Researcher: The target is an HMA domain-containing protein from Pasteurellaceae: MKKLLTALLLSLFTVFSVQAKDTPIKAEKQIVLKVNEMTCQLCAYLVNKELRNIDGVISTKASIKDRTVTVLENSKVTDEQLINAIHKLNYTAEVVK

The starting antibody Fv is: VH: EVQLVQSGAEVKKPGESLKISCKGSGYTFTLFGIGWVRQMPGKGLEWMGIIYPGSGFIRYSPSFQGQVTISADKSITTAYLQWSSLKASDTAMYYCARVDVRKGQPLDYWGQGTLVTVSS VL: DIVMTQTPLSSPVTLGQPASISCRSSQSLDVSGGPARLSWLQQRPGQPPRLLIYKVSNRFSGVPDRFSGSGAGTDFTLKISRVEAEDVGVYYCMQFLLLPATFGGGTKVEIK

Computed backbone of the complex, before any changes:
Amino acid sequence: MKKLLTALLLSLFTVFSVQAKDTPIKAEKQIVLKVNEMTCQLCAYLVNKELRNIDGVISTKASIKDRTVTVLENSKVTDEQLINAIHKLNYTAEVVK
Amino acid sequence: EVQLVQSGAEVKKPGESLKISCKGSGYTFTLFGIGWVRQMPGKGLEWMGIIYPGSGFIRYSPSFQGQVTISADKSITTAYLQWSSLKASDTAMYYCARVDVRKGQPLDYWGQGTLVTVSS
Amino acid sequence: DIVMTQTPLSSPVTLGQPASISCRSSQSLDVSGGPARLSWLQQRPGQPPRLLIYKVSNRFSGVPDRFSGSGAGTDFTLKISRVEAEDVGVYYCMQFLLLPATFGGGTKVEIK
Repeated sequence: MKKLLTALLLSLFTVFSVQAKDTPIKAEKQIVLKVNEMTCQLCAYLVNKELRNIDGVISTKASIKDRTVTVLENSKVTDEQLINAIHKLNYTAEVVK
Repeated sequence: EVQLVQSGAEVKKPGESLKISCKGSGYTFTLFGIGWVRQMPGKGLEWMGIIYPGSGFIRYSPSFQGQVTISADKSITTAYLQWSSLKASDTAMYYCARVDVRKGQPLDYWGQGTLVTVSS
Repeated sequence: DIVMTQTPLSSPVTLGQPASISCRSSQSLDVSGGPARLSWLQQRPGQPPRLLIYKVSNRFSGVPDRFSGSGAGTDFTLKISRVEAEDVGVYYCMQFLLLPATFGGGTKVEIK
């Protein structure tokens, strides 16, 4: 009886131990994208806006001189998500090594 | 055909509110910007600001920041320019114009203008 | 803000003769790998403005070939090879490289 109650309590405790999904403490990475259509300040602002709308994008810095945008992101953001966001503007994007 | 149709002329008193509209048709509204341009009687053109409805991007000219509100309703392809409290110095013609940054064609199509007259 | 300066303020022209309008920007409008971001607008009397020229020299749809644009950097020119009666109005240069967009003060073209 005590062992059965202890097993039920442990089973209930493990079932009700909802792991709070800890946000990854550190999984920041930096990606540079080339965006050839980013030729004006408004162009750069629109690129930044679309990228910053992605959940997990921490910051963006666009350069119209270089036609690049530097993205700081957590580990759940994929290159495809970044590229697709820029495609919404009918712009092209490629990852720069 | 691309068209921008603005709301009709307005006669207002100082302190009254106003919201004027610019309805776009003949193109994909969310792929382009709408800029607002003021022309005071007998004067040149002044940039007021822009909205890109697809992204939600809005930017005001510093001279108009806090003086007007720019907004849009994507469901009816309409952009708005709004004052909470009009001044006599707001008497002007107000234009909306389409912006296509992809082609480098800012202000390629224009509305017919909305004349706003503010007088005691 | 980029200041746009147009000359002349007024250009009275004999019908059928050329007109030339100058626009100068306070900083370069050049873009790496492409033409400068300079446009020209026409405003006929009692009408809204219309786009004439974009990216220095490209005529917008429906604009006659008597209109031509040239320049680079900070110096730009609009030319009308043979002024017609319908060309009367005010012409504005405009930059949209940086925000806020800025306009020249306008040049009134009129028939003398």

Where do they meet?

Modeller: Mainly at a target helix bearing Gln41, Leu42, Tyr45 and Leu46, flanked by Thr39, Cys40, Arg67, Asn90 and Tyr91. Antibody residues are marked HC or LC, for heavy or light chain, and numbered sequentially along each; unmarked residues are the target's. Structures and outcomes alike are computed, so a prediction rather than an assay decides each verdict.

Researcher: Would I miss a better binder by dropping HC Leu31Arg?

Modeller: No, predicted binding declines. In CDR-H1, the leucine grazes Lys88, whereas arginine rests against Asn90, and HC Ser55 gains contact with Lys49. A positive charge near Lys88 may be unwelcome.

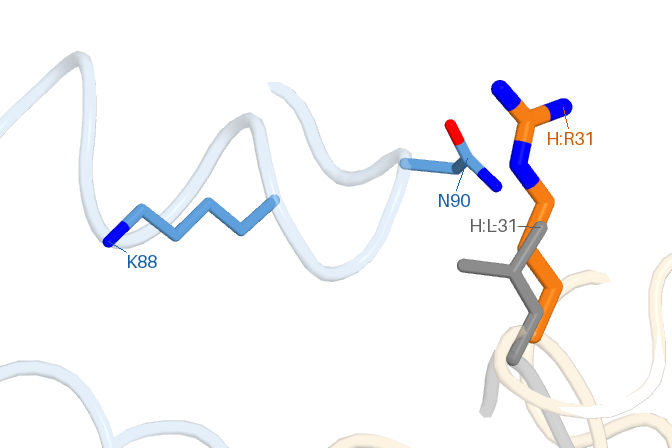
HC Leu31Arg near target Lys88 and Asn90, with the old side chain gray, the new one orange and target residues blue. Only one of the repeated predictions is pictured each time, with dashes for its possible hydrogen bonds; a bond that most other predictions lack is treated as absent in the text.

Researcher: Which way does affinity move with HC Arg102Phe plus LC Leu97Ile?

Modeller: Sharply downward, in the prediction. HC Arg102 in CDR-H3 ordinarily lies against Asn90 and Tyr91, while LC Leu97 in CDR-L3 touches Cys40 and shares a backbone hydrogen bond with Gln41. The new design cannot be placed reliably, and neither substitution can be blamed alone.

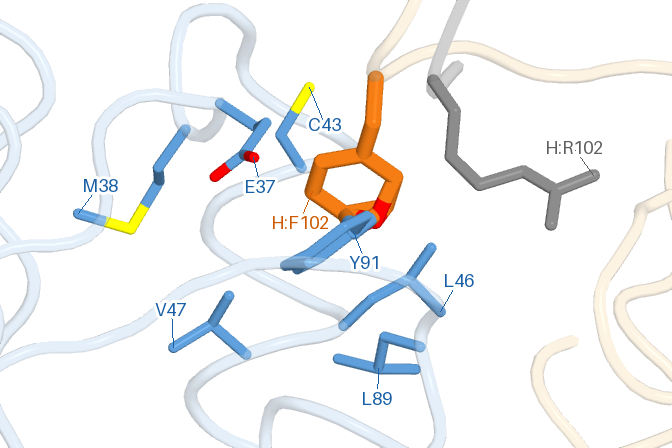
HC Arg102Phe with target residues including Glu37, Cys43 and Tyr91.

Researcher: Does HC Leu31Gln strengthen binding?

Modeller: No, predicted binding stays about the same. Glutamine trades a glancing contact with Lys88 for a hydrogen bond to Asn90, which may only repay the cost of shedding water.

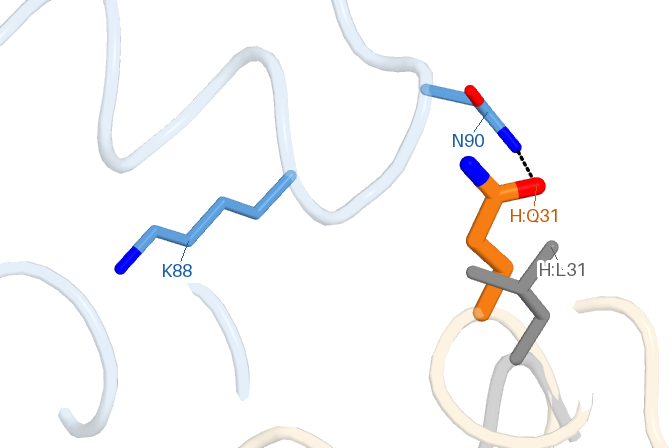
HC Leu31Gln beside target Lys88 and Asn90.

Researcher: How would HC Phe57Leu change engagement with the target?

Modeller: It strengthens predicted engagement, and this design becomes the parent sequence. The CDR-H2 phenylalanine spans Leu42, Tyr45 and Leu46; leucine keeps Tyr45 and Leu46, and HC Arg59 loses its hydrogen bond to Tyr45. Those losses don't explain the gain, though a smaller, branched hydrophobe may fit the helix more comfortably.

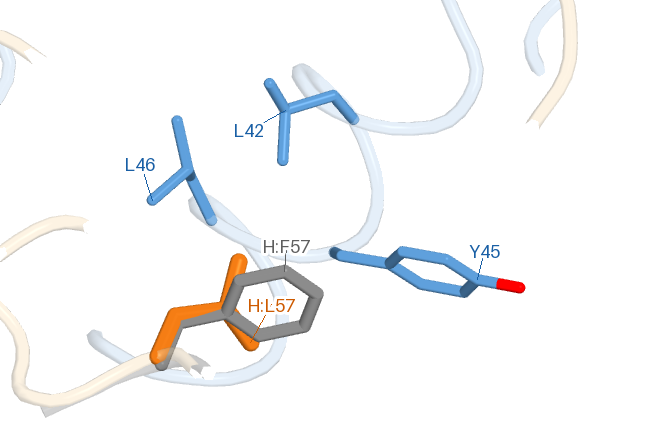
HC Phe57Leu with target Leu42, Tyr45 and Leu46.

Researcher: Evaluate HC Val101Trp with LC Leu97His: better, worse or equivalent?

Modeller: A much worse binder, as modelled. In the parent sequence, HC Val101 in CDR-H3 nestles against Cys40, Leu42 and Cys43, and LC Leu97 bonds backbone to backbone with Gln41. No dependable arrangement emerges afterward. Tryptophan may be too bulky, but the histidine could also contribute.

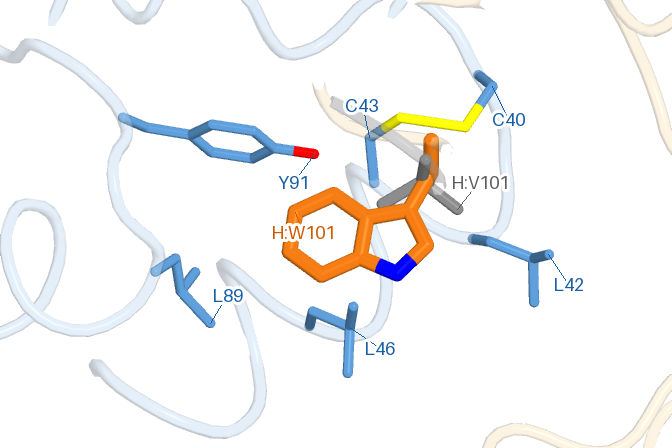
HC Val101Trp among target residues including Cys40, Leu42 and Cys43.

Researcher: Good or bad for binding: HC Arg102Ser with LC Gly33Trp?

Modeller: Very bad, by prediction. HC Arg102 lies along Asn90 and Tyr91 and hydrogen-bonds to the Asn90 backbone, while LC Gly33 in CDR-L1 skims Arg67. The new contacts are too uncertain to describe. Serine lacks arginine's reach, and tryptophan could strain a loop shaped around glycine.

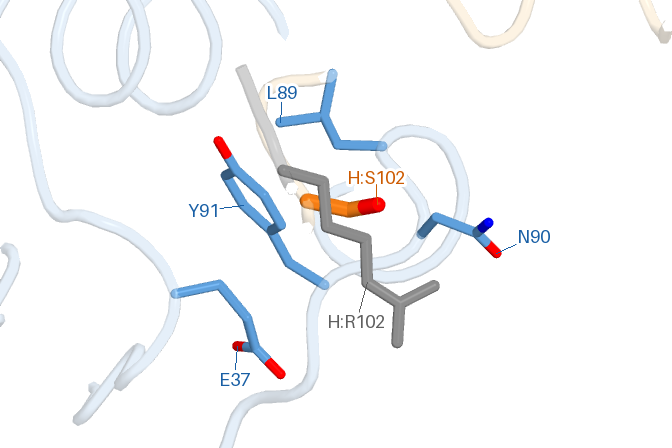
HC Arg102Ser with target Glu37, Leu89, Asn90 and Tyr91.

Researcher: I'm tempted to drop LC Gly34Tyr. Would I lose a better binder?

Modeller: No, it is expected to bind about the same. The CDR-L1 glycine hardly reaches Arg67; tyrosine leans on both Arg67 and Thr39, and LC Arg37 gains Cys40. Extra contact on this flank brings no evident benefit.

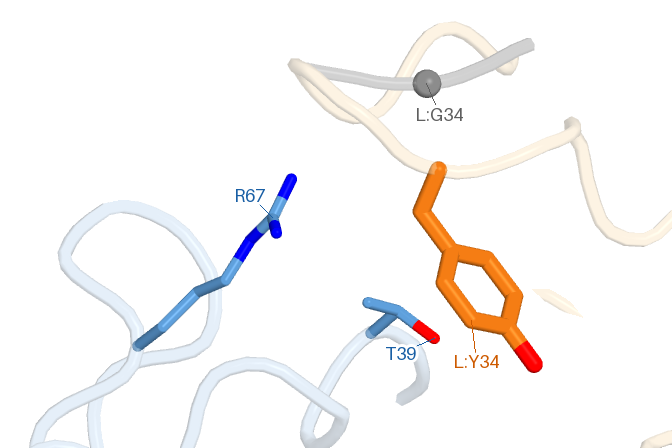
LC Gly34Tyr beside target Thr39 and Arg67.

Researcher: Where does affinity go with HC Tyr52Val plus HC Leu57Asp?

Modeller: Predicted affinity goes down. In CDR-H2, valine retains the tyrosine's contacts with Leu42 and Leu46. Aspartate still touches Tyr45 and Leu46, adding a hydrogen bond to Tyr45 and a salt bridge to Lys49. However, HC Arg59 and LC Leu99 lose Tyr45, HC Val101 loses Leu42, and LC Arg37 approaches the similarly charged Arg67. The polar gains may not offset looser packing.

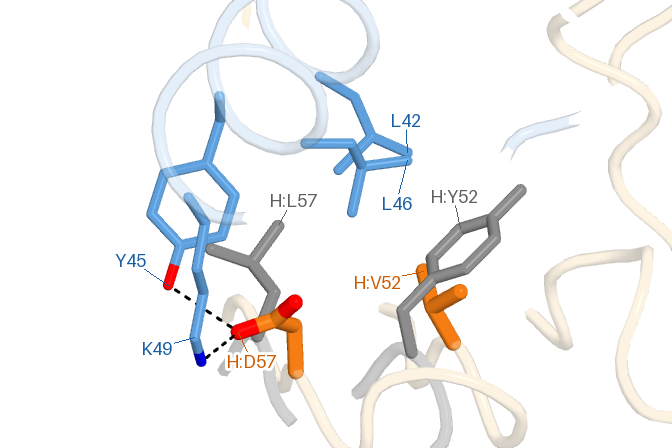
HC Tyr52Val and HC Leu57Asp with target Leu42, Tyr45, Leu46 and Lys49.

Researcher: Does HC Leu57Phe with HC Arg102Gly strengthen binding?

Modeller: No, computed binding gets far weaker. Phenylalanine regains Leu42 but reverses the earlier improvement. Glycine gives up the arginine's hold on Asn90 and only brushes Tyr91 and nearby residues. LC Leu97 also loses its backbone bond to Gln41. Both substitutions plausibly cost something.

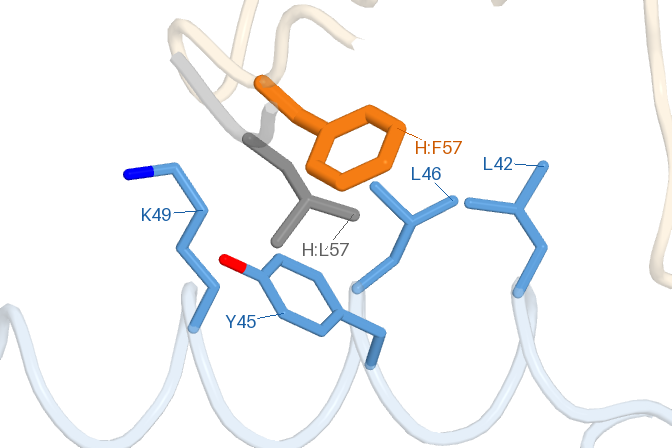
HC Leu57Phe with target Leu42, Tyr45, Leu46 and Lys49.

Researcher: What would LC Leu97Gln do to engagement?

Modeller: It leaves modelled engagement essentially unchanged. Glutamine keeps the backbone bond to Gln41, touches Cys40 and hydrogen-bonds to the Thr39 backbone, while LC Val31 loses Thr39. This position may contribute mostly through its main chain.

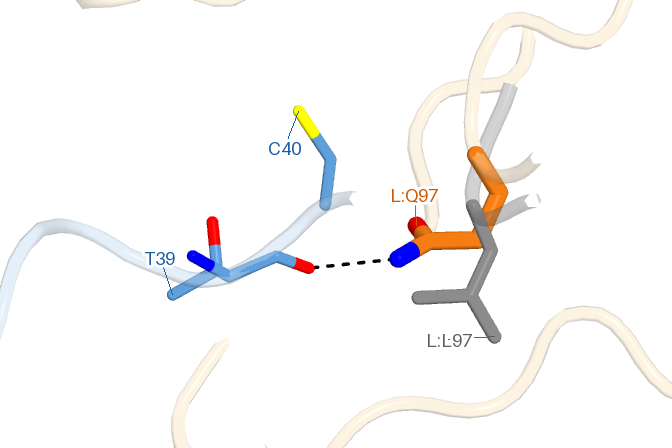
LC Leu97Gln beside target Thr39 and Cys40.

Researcher: Is HC Leu57Met better, worse or equivalent?

Modeller: A worse predicted binder. Methionine keeps Tyr45 and Leu46 and reaches Leu42, as phenylalanine does. Both trail leucine, which suggests that compact shape matters more here than reach.

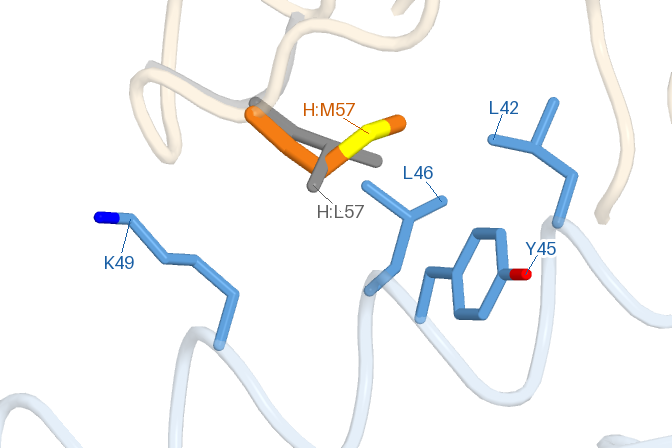
HC Leu57Met with target Leu42, Tyr45, Leu46 and Lys49.

Researcher: Good or bad: HC Val101Pro with LC Leu97Trp?

Modeller: Neither, for predicted binding. Proline touches Leu46 in place of valine's Cys40, Leu42 and Cys43. Tryptophan picks up Cys40 and preserves the backbone bond to Gln41, though LC Leu98 loses that residue. Both may be tolerated, or their effects may cancel.

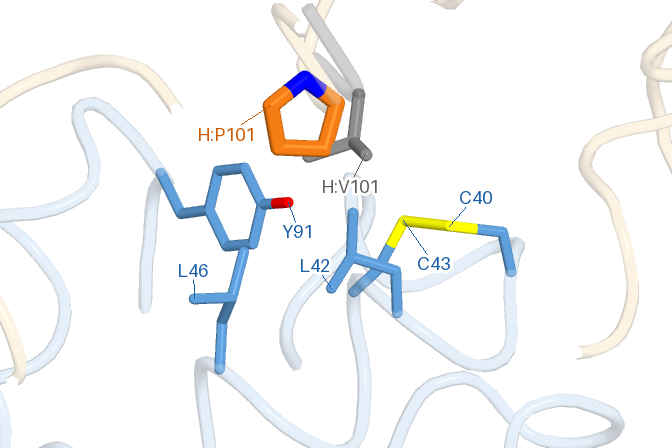
HC Val101Pro among target residues including Cys40, Leu42, Cys43 and Leu46.

Researcher: Would leaving out HC Tyr52Leu with LC Ser32Thr mean missing a better binder?

Modeller: No, expected binding declines. Leucine contacts Tyr45 and Leu46 where tyrosine covers Leu42 and Leu46, and LC Leu99 loses Tyr45. In CDR-L1, threonine keeps serine's backbone hydrogen bond to Arg67 and adds a bond to the Lys65 backbone. Disturbed helix packing may be responsible, but this pair doesn't isolate it.

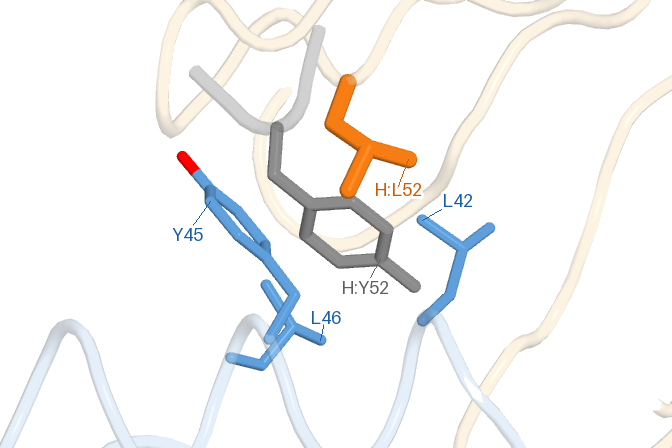
HC Tyr52Leu with target Leu42, Tyr45 and Leu46.

Researcher: Which direction does affinity take with HC Val101Leu plus HC Leu107Phe?

Modeller: Upward, by prediction, so both join HC Phe57Leu in the parent sequence. HC Leu101 meets Cys40, Leu42 and Cys43 as valine does, perhaps more snugly. HC position 107, also in CDR-H3, has no lasting target contact before or after, but might support the loop. LC Leu97 gains Cys40, and LC Leu99 exchanges packing against Leu42 for Gln41. The credit belongs to the pair.

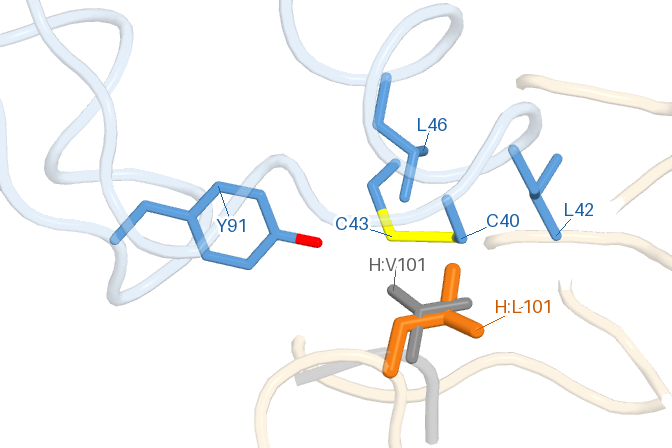
HC Val101Leu among target residues including Cys40, Leu42 and Cys43.

Researcher: Does LC Ser32Thr alone strengthen binding?

Modeller: No, computed binding stays about level. Either residue bonds to Arg67 through its backbone, so the added methyl group probably matters little.

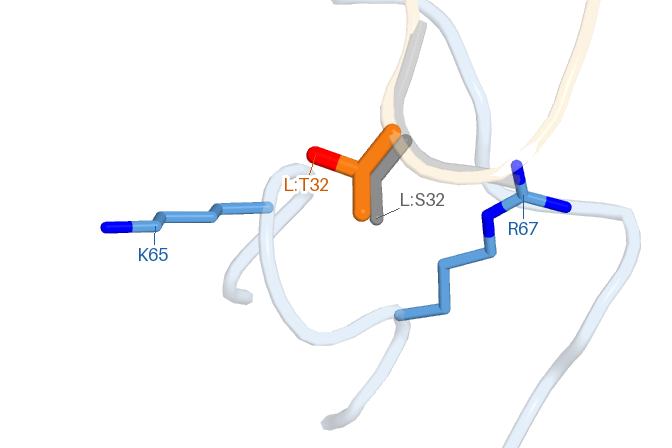
LC Ser32Thr beside target Lys65 and Arg67.

Researcher: How would HC Tyr52Leu with LC Ser32Thr change engagement in this parent sequence?

Modeller: It greatly weakens predicted engagement. Leucine still touches Leu42 and Leu46, but HC Leu101 and LC Leu97 both lose Cys40. Threonine bonds to the Lys65 backbone, while LC Gly33 takes over the bond to Arg67. Since threonine alone is neutral, HC Tyr52Leu is the likely cause; the ring may help seat the whole interface.

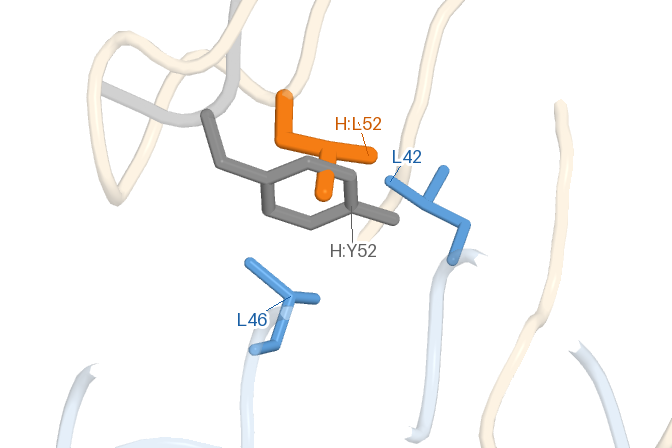
HC Tyr52Leu with target Leu42 and Leu46.

Researcher: Evaluate LC Ser32Thr with LC Asn58Ser: better, worse or equivalent?

Modeller: Equivalent, as modelled. The backbone bond to Arg67 persists, and LC position 58 in CDR-L2 makes no consistent target contact with either side chain.

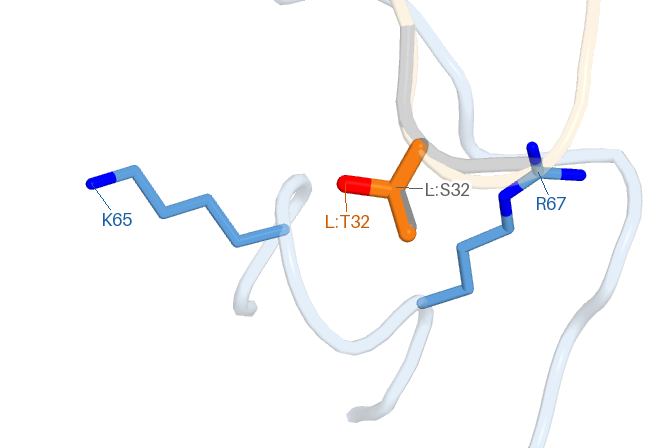
LC Ser32Thr with target Lys65 and Arg67.

Researcher: Good or bad for binding: HC Tyr52Leu with LC Gly33Asn?

Modeller: Very bad, in the prediction. Leucine retains Leu42 and Leu46, and asparagine, like glycine, only skims Arg67, now brushing Lys34 too. Despite new hydrogen bonds elsewhere, HC Leu57 loses Lys49, HC Leu101 loses Cys40 and LC Phe96 loses Leu42. That again suggests the tyrosine supports neighbouring contacts, although the asparagine's effect isn't isolated.

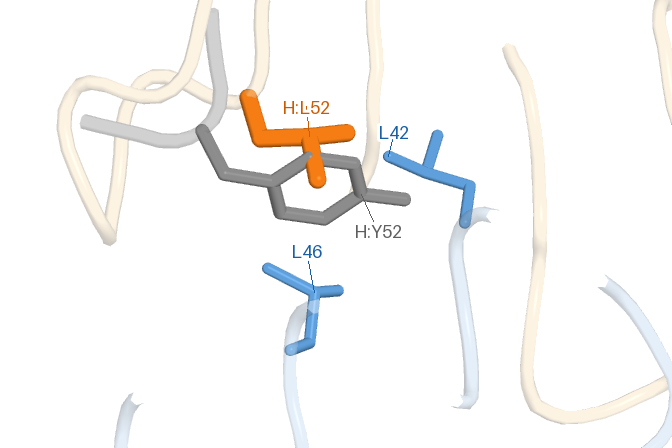
HC Tyr52Leu beside target Leu42 and Leu46.

Researcher: Which design comes out best overall?

Modeller: The one carrying HC Phe57Leu, HC Val101Leu and HC Leu107Phe. It is predicted to bind far better than the start, with a confidently modelled interface: VH: EVQLVQSGAEVKKPGESLKISCKGSGYTFTLFGIGWVRQMPGKGLEWMGIIYPGSGLIRYSPSFQGQVTISADKSITTAYLQWSSLKASDTAMYYCARVDLRKGQPFDYWGQGTLVTVSS VL: DIVMTQTPLSSPVTLGQPASISCRSSQSLDVSGGPARLSWLQQRPGQPPRLLIYKVSNRFSGVPDRFSGSGAGTDFTLKISRVEAEDVGVYYCMQFLLLPATFGGGTKVEIK

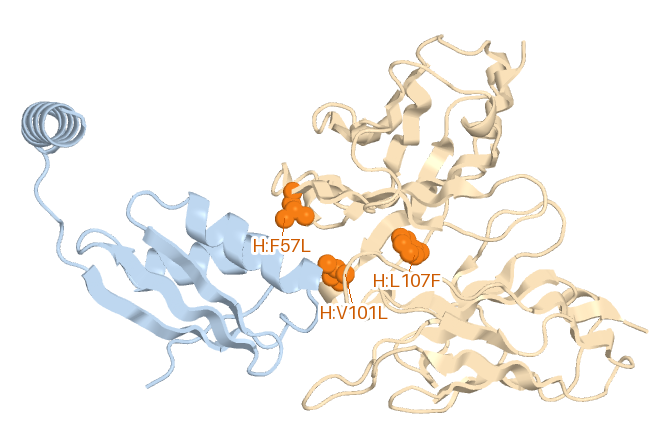
The final complex, with the target pale blue, the binder pale orange and side chains that differ from the start as orange spheres.

Researcher: What does this target want from a binder?

Modeller: The predictions favor well-fitted hydrophobic packing around its helix. That means tyrosine at HC 52 over Leu42 and Leu46, and leucine at HC 57 against Tyr45, Leu46 and Lys49. Leucine at HC 101, against Cys40, Leu42 and Cys43, is favored together with phenylalanine at HC 107.

They also favor keeping HC Arg102 against Asn90 and Tyr91. Every design replacing it or HC Tyr52 fares worse, though each carries a second substitution. The light chain supplies backbone hydrogen bonds, from LC 97 and LC 99 to Gln41 and from LC 32 to Arg67, with some side-chain freedom at LC 32 and LC 97.

The predictions disfavor arginine at HC 31 and phenylalanine or methionine at HC 57, and, less certainly, aspartate at HC 57 and tryptophan at HC 101. Added contacts around the rim bring no clear predicted gain, so the fit against the helix comes first.